# Side-chain swaps in a minibinder for a fungal serine hydrolase domain

The target is a serine hydrolase domain-containing protein from Aspergillaceae.

Target sequence: MRFLCLHGGGTNGEIFEIQIGGLRQMLEKSGHRFTFMNGKMSANVEEELEGIVDGPFYNHYARGSSPGSSVLEAFDHTKRFIADEGPFDAVIGFSQGAALAASLLVHQRRTRPAEPPLFRAAVFICGAAPWETTGLKHIVPQPDTYPITIPTANIVGKADALFPEGVSLYELCEPTKAAFYDHGSKHMVPFDAKNTEEMVRVIEETVAKASRG

Starting binder: MSKKEEDIEKVIKTLEALVRLFPDFDKKVKDAGGDDEKIKDLYEDFKFKVNFAINTIEYYIEKKKKQ

In silico complex, binder last:
Amino acid sequence: MRFLCLHGGGTNGEIFEIQIGGLRQMLEKSGHRFTFMNGKMSANVEEELEGIVDGPFYNHYARGSSPGSSVLEAFDHTKRFIADEGPFDAVIGFSQGAALAASLLVHQRRTRPAEPPLFRAAVFICGAAPWETTGLKHIVPQPDTYPITIPTANIVGKADALFPEGVSLYELCEPTKAAFYDHGSKHMVPFDAKNTEEMVRVIEETVAKASRG
Amino acid sequence: MSKKEEDIEKVIKTLEALVRLFPDFDKKVKDAGGDDEKIKDLYEDFKFKVNFAINTIEYYIEKKKKQ
């Protein structure tokens, strides 16, 4: 599969490529490919990376309590990138990038339900809670309601301050098609061999479900 | 593999050896009073930065080979 890769806030596509280096090396052996998109909004560096990376740094949409119209601007930017650099089979996102992917999938299903999904599979790593198109409030899970209907891999860290948001995102995903893996660490893509192997396994499982459906 | 690539691979293996010591360091930090939240955060941040640096080196080596 060709993956569109969406970085976390205060980083960039190159940083995300580095962060998933272990995952990417294993998945490329199976023929998967990765293309990295930069957000369009300038940002300050993510605190955990300060001093060890160089800019420029981006957000996909405005950080804070209400990104507002910047959410729809991020959708338009992403769709333009897909038109220019795609097609893509799947999306993989970290933190804000996962929230963007999830928000866009819900938006497309609501506004263009007759069209094929933009992606056949999605991977959310330490995902932030996705936004309604207005950017005024989050998309909140509802009982027996699953607006994300494609196969998903939901990777979270139990020690992540955003763990509840990652679980909230997972709860939006159709449960018979959603995989869940807790890497046990903070807001990060873990580097150890055990977690890397388990993350590869759940991603390949998700890819296999998308290939059958 | 070129001699330069072999030397770089040795550097990477040396850095990875440091990462393999982290479980032993985890015990030593805890035994030295690493229950303090600030000490635990600093140690986890250090481990993160070491791993990120290894991935960064590997990334640029990979880019060089594709040129």
């Amino acid at each position: 599969m060709r993956f569109l890769c969406l970085h976390g806030g205060g980083t960039n596509g190159e940083i995300f490529e580095i962060q998933i280096g272990g995952l990417r090396q294993m998945l490329e052996k199976s023929g998967h490919r990765f293309t990295f998109m930069n957000g369009k909004m300038s940002a300050n560096v993510e605190e955990e990376l300060e001093g060890i990376v160089d800019g420029p740094f981006y957000n996909h949409y405005a950080r804070g309590s209400s990104p507002g119209s910047s959410v729809l601007e991020a959708f338009d930017h992403t769709k333009r990138f897909i038109a220019d650099e795609g097609p893509f089979d799947a999306v993989i996102g970290f933190s804000q990038g996962a929230a963007l992917a999830a928000s866009l999938l819900v938006h497309q299903r609501r506004t263009r339900p007759a069209e094929p999904p933009l992606f056949r599979a999605a991977v959310f790593i330490c995902g932030a809670a996705p936004w309604e198109t207005t950017g005024l409030k989050h998309i909140v899970p509802q009982p027996d309601t699953y607006p994300i209907t494609i196969p998903t891999a939901n990777i979270v860290g139990k020690a992540d301050a955003l763990f509840p948001e990652g679980v909230s995102l997972y709860e939006l995903c159709e449960p018979t098609k959603a995989a869940f893996y807790d890497h046990g660490s903070k807001h990060m893509v873990p580097f150890d061999a055990k977690n890397t192997e388990e993350m590869v396994r759940v991603i390949e499982e998700t890819v296999a479900k998308a290939s059958r459906g | 593999m070129s001699k330069k690539e072999e030397d770089i691979e040795k550097v990477i293996k040396t850095l990875e050896a440091l990462v393999r010591l982290f479980p032993d360091f985890d015990k030593k930090v805890k035994d030295a009073g690493g229950d303090d939240e600030k000490i635990k955060d600093l140690y986890e941040d250090f481990k993160f930065k070491v791993n990120f640096a290894i991935n960064t080196i590997e990334y640029y080596i990979e880019k060089k080979k594709k040129q």

Every structure here is predicted, and every verdict on binding is computed from those structures rather than measured.

## Trial 1: F48W and T56N

Problem: Does binding go down when the starting binder, our first parent, takes F48W and T56N?

Solution: Yes, predicted binding drops sharply. On the parent's second helix, F48 rests against target E48, L49, M188 and F191, while T56 touches target I18. The variant has no reliable placement. Tryptophan may be too bulky, or asparagine too polar.

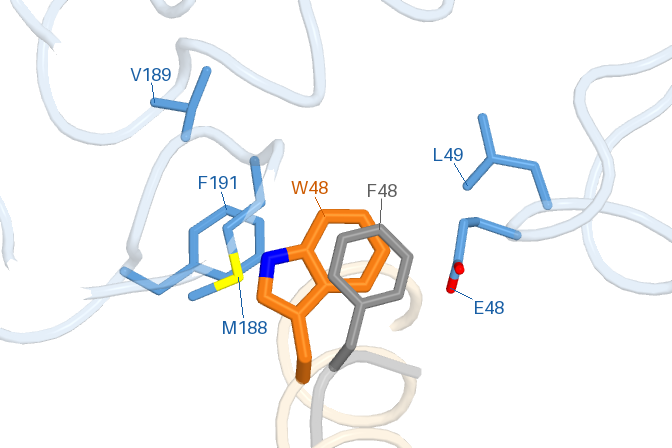
F48W beside target E48, L49, M188 and F191, with the old side chain gray, the new one orange and target residues blue. Each close-up shows one of several predicted models, with close polar atoms joined by dashes; the description keeps to bonds found in a majority of the models.

## Trial 2: K49Y, N55Y and T56I

Problem: Do K49Y, N55Y and T56I compromise binding?

Solution: Yes, modelled binding is badly compromised. Binder K49 and N55 hydrogen-bond to the target backbone at E48 and I18, respectively, and binder T56 also sits against I18. With all three replaced, no convincing complex forms, so the culprit is unclear.

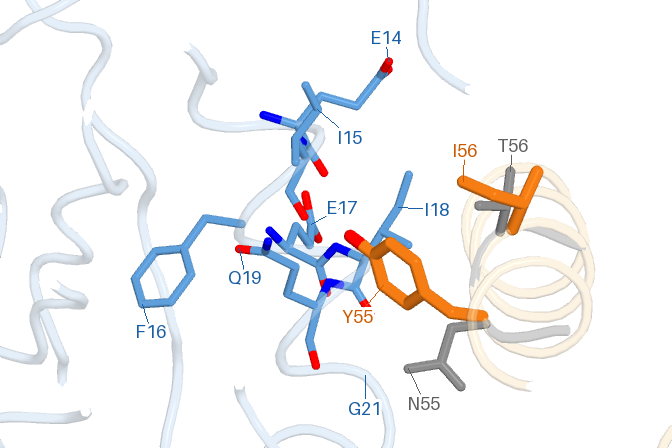
N55Y and T56I laid onto the parent's pose, near target I15, I18 and Q19.

## Trial 3: D45E, Y59I and Y60I

Problem: Would D45E, Y59I and Y60I be a gain or a loss?

Solution: Neither, by prediction, so the parent stays. Both binder tyrosines give up hydrogen bonds to target E14, and position 45 loses its faint touch on target E48. However, I59 still meets target I18, and binder A17 and L21 now reach target I52, which may compensate.

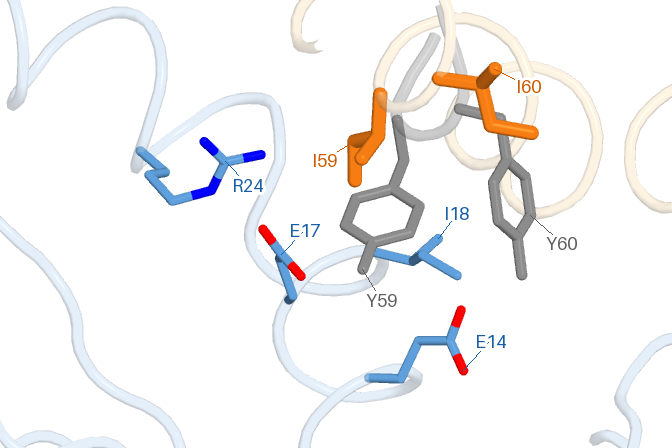
Y59I and Y60I beside target E14, E17 and I18.

## Trial 4: D45L and F52A

Problem: At a best estimate, do D45L and F52A strengthen, weaken or preserve binding?

Solution: They weaken it greatly, by this prediction. Binder F52 nestles in a mostly hydrophobic patch formed by target I15, I18, Q19, L49, I52, V53 and F191, whereas D45 only grazes the target. The variant fails to dock convincingly, plausibly because alanine leaves that patch uncovered, though neither swap is tested alone.

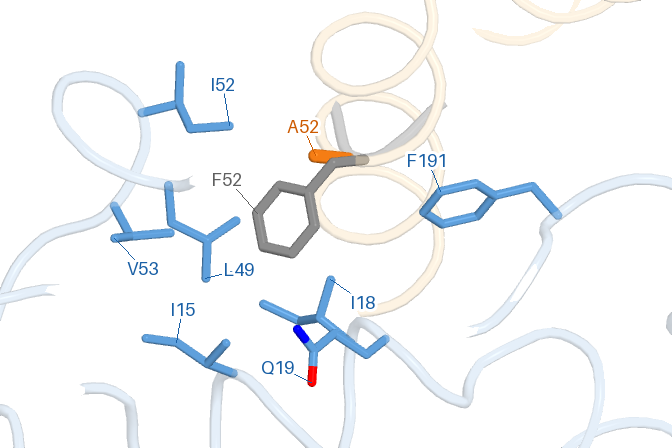
F52A laid onto the parent's pose, among target I18, L49, I52 and F191.

## Trial 5: N51G, F52L and Y59S

Problem: Is the combination of N51G, F52L and Y59S an upgrade?

Solution: No, it is a large predicted downgrade. The swaps shrink the side chains facing target F191, the hydrophobic patch and the target helix bearing E14, E17 and I18. No dependable pose remains. Lost packing is a likely cause, and glycine may also loosen the binder's helix.

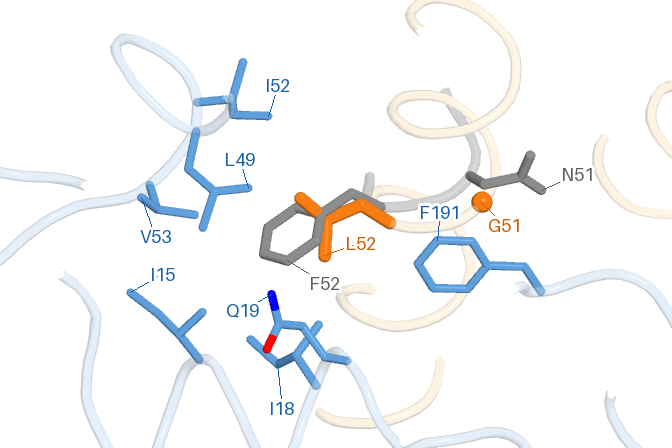
F52L and N51G near target I18, L49, I52 and F191.

## Trial 6: D45H, F48S and Y60H

Problem: Would the D45H, F48S and Y60H variant outcompete the parent?

Solution: No, it is expected to lose by a wide margin. Serine removes the ring lying against target M188 and F191, while the histidines replace side chains facing target E48 and E14. The missing ring may matter most, but there is no trustworthy complex to confirm that.

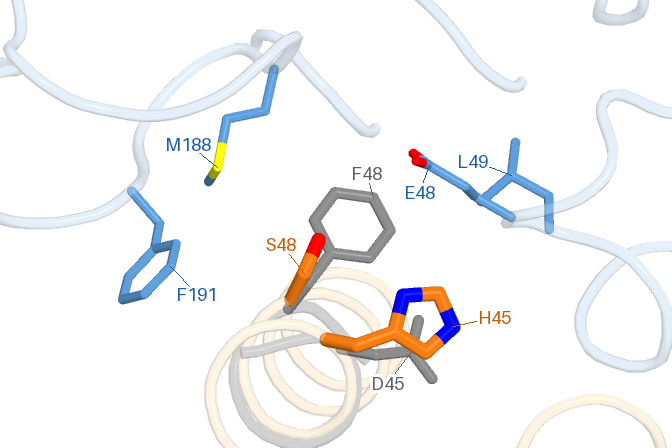
F48S and D45H beside target E48, L49, M188 and F191.

## Trial 7: F52Y and Y59M

Problem: Does binding go down after F52Y and Y59M?

Solution: Yes, computed binding falls steeply. The variant finds no clear seat on the target. Tyrosine's hydroxyl may be costly to bury in the hydrophobic patch, and methionine cannot reproduce binder Y59's hydrogen bond to target E14.

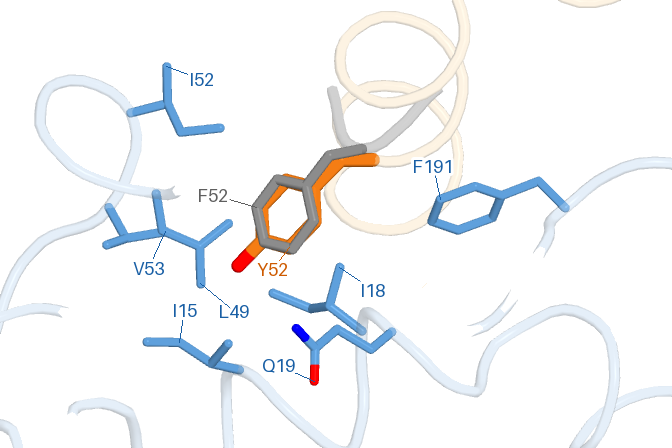
F52Y among target I15, I18, L49, V53 and F191.

## Trial 8: T56D and Y59Q

Problem: Do T56D and Y59Q compromise binding?

Solution: Yes, severely, according to the prediction. Both original side chains lean on target I18, and the variant's placement is uncertain. Aspartate probably suits this spot poorly, bringing negative charge beside an isoleucine on a helix that carries acidic residues of its own.

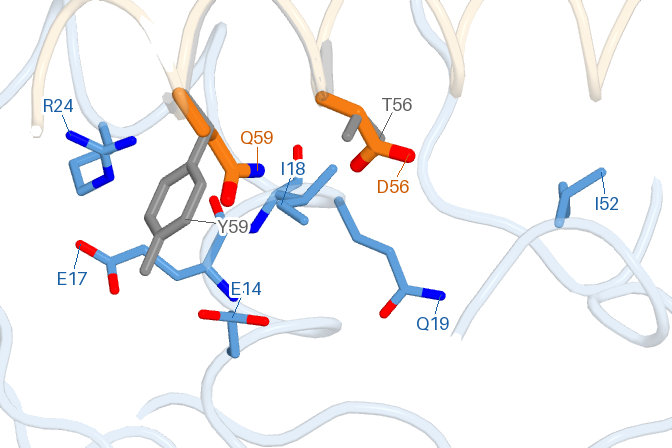
Y59Q and T56D laid onto the parent's pose, near target E14, E17 and I18.

## Trial 9: F48H and Y59H

Problem: Would F48H and Y59H be a gain or a loss?

Solution: A predicted loss. Smaller, more polar rings replace those covering target M188 and F191 at one site and target E14, E17 and I18 at another. No firm pose emerges, perhaps because packing thins in both places at once.

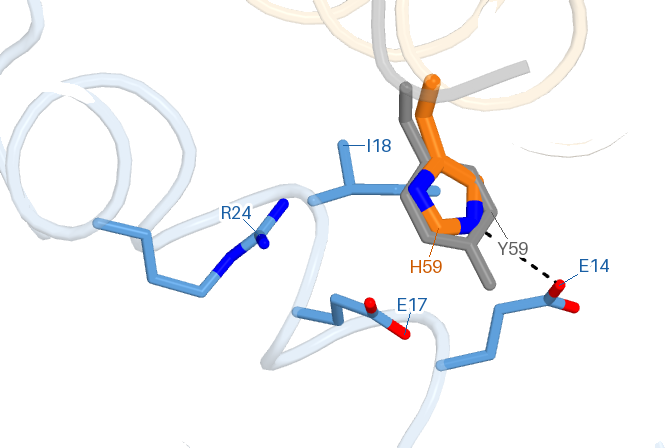
Y59H beside target E14, E17 and I18.

## Trial 10: D45H and N55Y

Problem: Are D45H and N55Y likely to strengthen, weaken or preserve binding?

Solution: They preserve it, by this prediction, and the parent stays. Binder H45 hydrogen-bonds to target E48. Y55 gives up asparagine's bond to the target I18 backbone but spreads onto target Q19, G21 and G22. These gains and losses may roughly cancel.

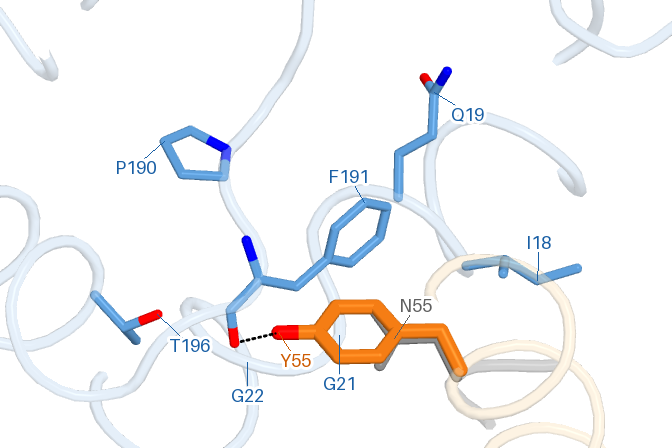
N55Y beside target I18, Q19, G21, G22 and F191.

## Trial 11: D36S and N55R

Problem: Is D36S with N55R an upgrade?

Solution: Yes, a large predicted upgrade, and this variant becomes the parent. Binder R55 keeps contact with target I18 and F191 but drops the backbone hydrogen bond. Position 36 makes no lasting contact before or after. Elsewhere, binder A17 and L21 settle onto target I52, binder Y59 moves its hydrogen bond from target E14 to E17, and binder E62 loses a salt bridge to target R24.

The contacts do not fully explain so large a gain. Both swaps make the binder more positive, which may suit this acidic site.

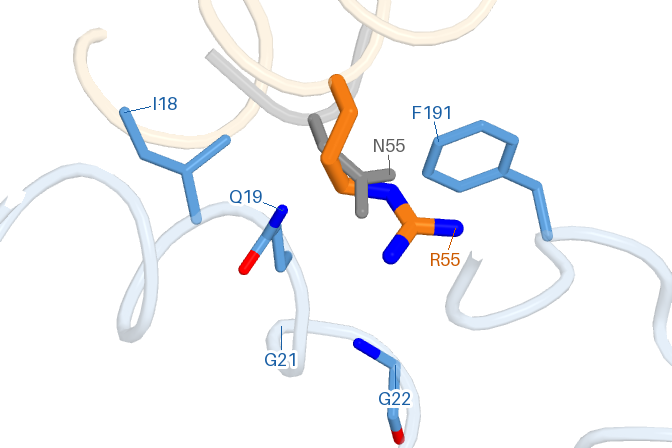
N55R beside target I18, Q19 and F191.

## Trial 12: E44V, F52Q and Y59R

Problem: Would the E44V, F52Q and Y59R variant outcompete the new parent?

Solution: No, it is predicted to lose heavily. Binder E44 only brushes target K186, while Y59 bonds to target E17 and F52 fills the hydrophobic patch. Putting polar glutamine in that patch is a plausible reason why no credible complex appears.

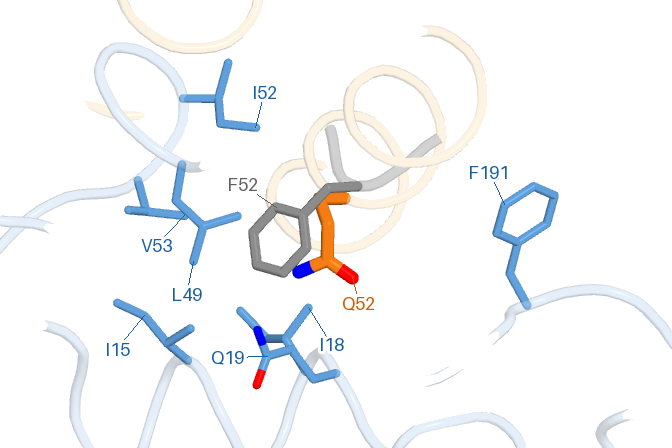
F52Q among target I18, L49, I52 and F191.

## Trial 13: K49L and F52I

Problem: Does binding go down with K49L and F52I?

Solution: Yes, modelled binding goes far down, and the pose is unresolved. Leucine cannot make the hydrogen bond that this parent's K49 donates to the target E50 backbone. Isoleucine keeps binder position 52 hydrophobic, but its branched shape may be a poor substitute for a flat ring.

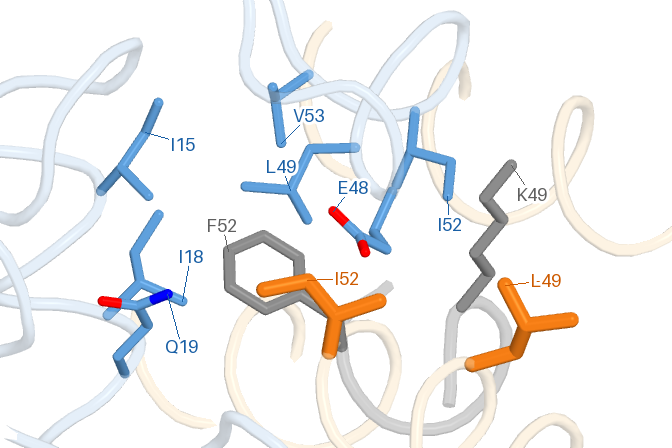
F52I and K49L near target I18, E48, L49 and I52.

## Trial 14: K49R and N51Q

Problem: Do K49R and N51Q compromise binding?

Solution: Yes, predicted binding suffers greatly. Locally, little looks amiss: binder R49 bonds to the target backbone at E48 as well as E50, and Q51 still touches target F191. However, binder A17 and L21 leave target I52, and although binder E62 regains its salt bridge, like charges meet nearby. The longer side chains may nudge the binder into a poorer position.

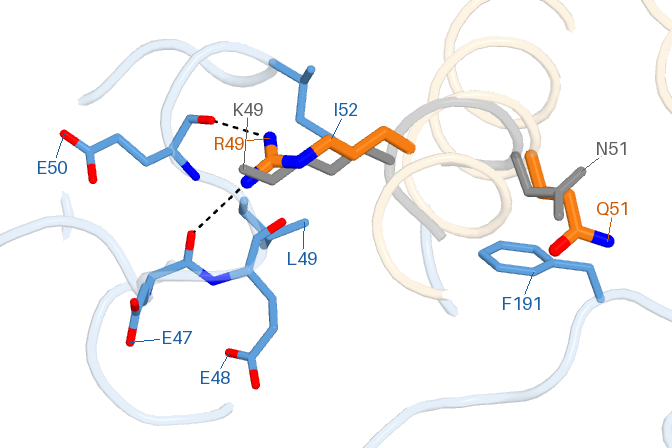
K49R and N51Q beside target E48, E50, I52 and F191.

## Trial 15: K10Y and N51V

Problem: Would K10Y and N51V be a gain or a loss?

Solution: A loss, as computed. K10, on the binder's first helix, forms a salt bridge with target E14, whereas Y10 makes no consistent contact. V51 keeps asparagine's contact with target F191. The lost charge pair may be responsible, even though binder D45 gains one with target K186.

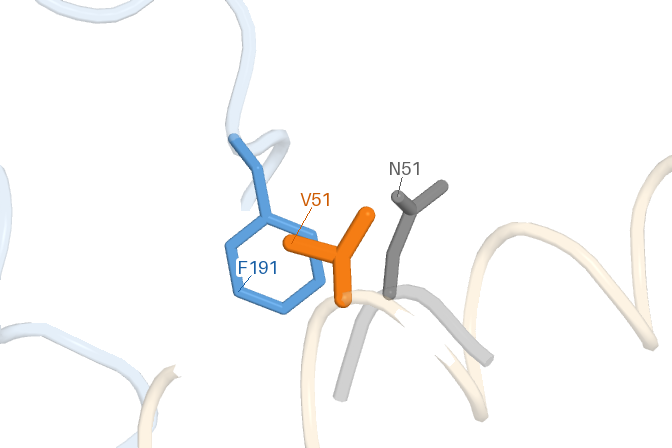
N51V beside target F191.

## Trial 16: F48H, Y60F and K64A

Problem: At a best estimate, do F48H, Y60F and K64A strengthen, weaken or preserve binding?

Solution: They strengthen it, by this prediction, and all three are kept. Binder H48 holds onto target M188 and F191 while letting go of target E48 and L49. F60 rests against target E14 instead of hydrogen-bonding to it, position 64 stays off the interface, and binder D45 gains a salt bridge with target K186.

No single swap can take the credit. F48H also appears in trial 9's loss, so its effect may depend on its company, or Y59H may have been the trouble there.

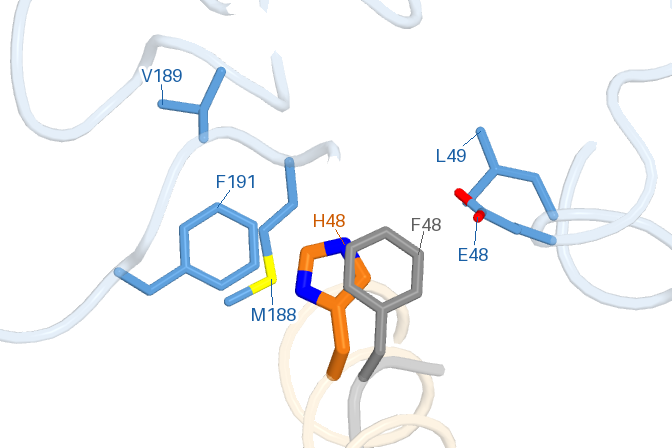
F48H beside target E48, L49, M188 and F191.

## The resulting design

The best design is the trial 16 variant, carrying D36S, F48H, N55R, Y60F and K64A. It has a confidently modelled interface and is predicted to bind far better than the start.

Final binder: MSKKEEDIEKVIKTLEALVRLFPDFDKKVKDAGGDSEKIKDLYEDFKHKVNFAIRTIEYFIEKAKKQ

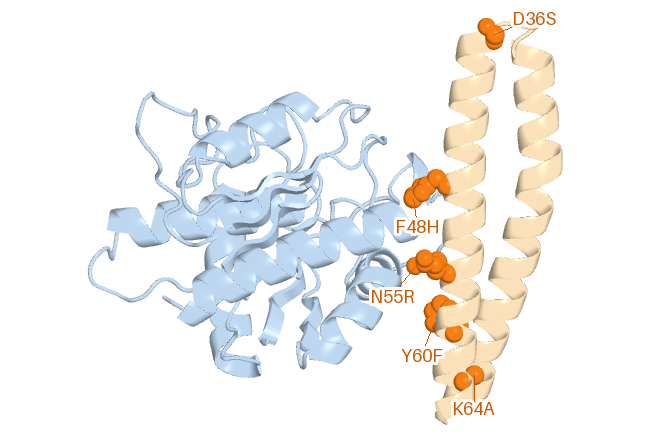
The final complex, with the target pale blue, the binder pale orange and side chains that differ from the start as orange spheres.

## What this target wants

The predictions favor phenylalanine at binder position 52, seated among target I18, L49, I52, V53 and F191. Every variant with alanine, leucine, isoleucine, glutamine or tyrosine there fares far worse, though always alongside other swaps.

Around that anchor, they favor a modest ring at binder position 48, phenylalanine or histidine, against target M188 and F191. Position 59 appears to need a side chain that covers target I18, as tyrosine and isoleucine do, while positions 45 and 60 are more forgiving. The best design also places R55 against target F191, and A17 and L21 against target I52.

At the rim, the predictions favor complementary charges: binder K10 and K63 with target E14, binder K13 with target D54, and binder D41 and D45 with target K186.

They argue against tryptophan or serine at binder position 48, and against disturbing binder K49, N51 or T56. Every variant that changes one of those three loses ground, even when the swaps look conservative.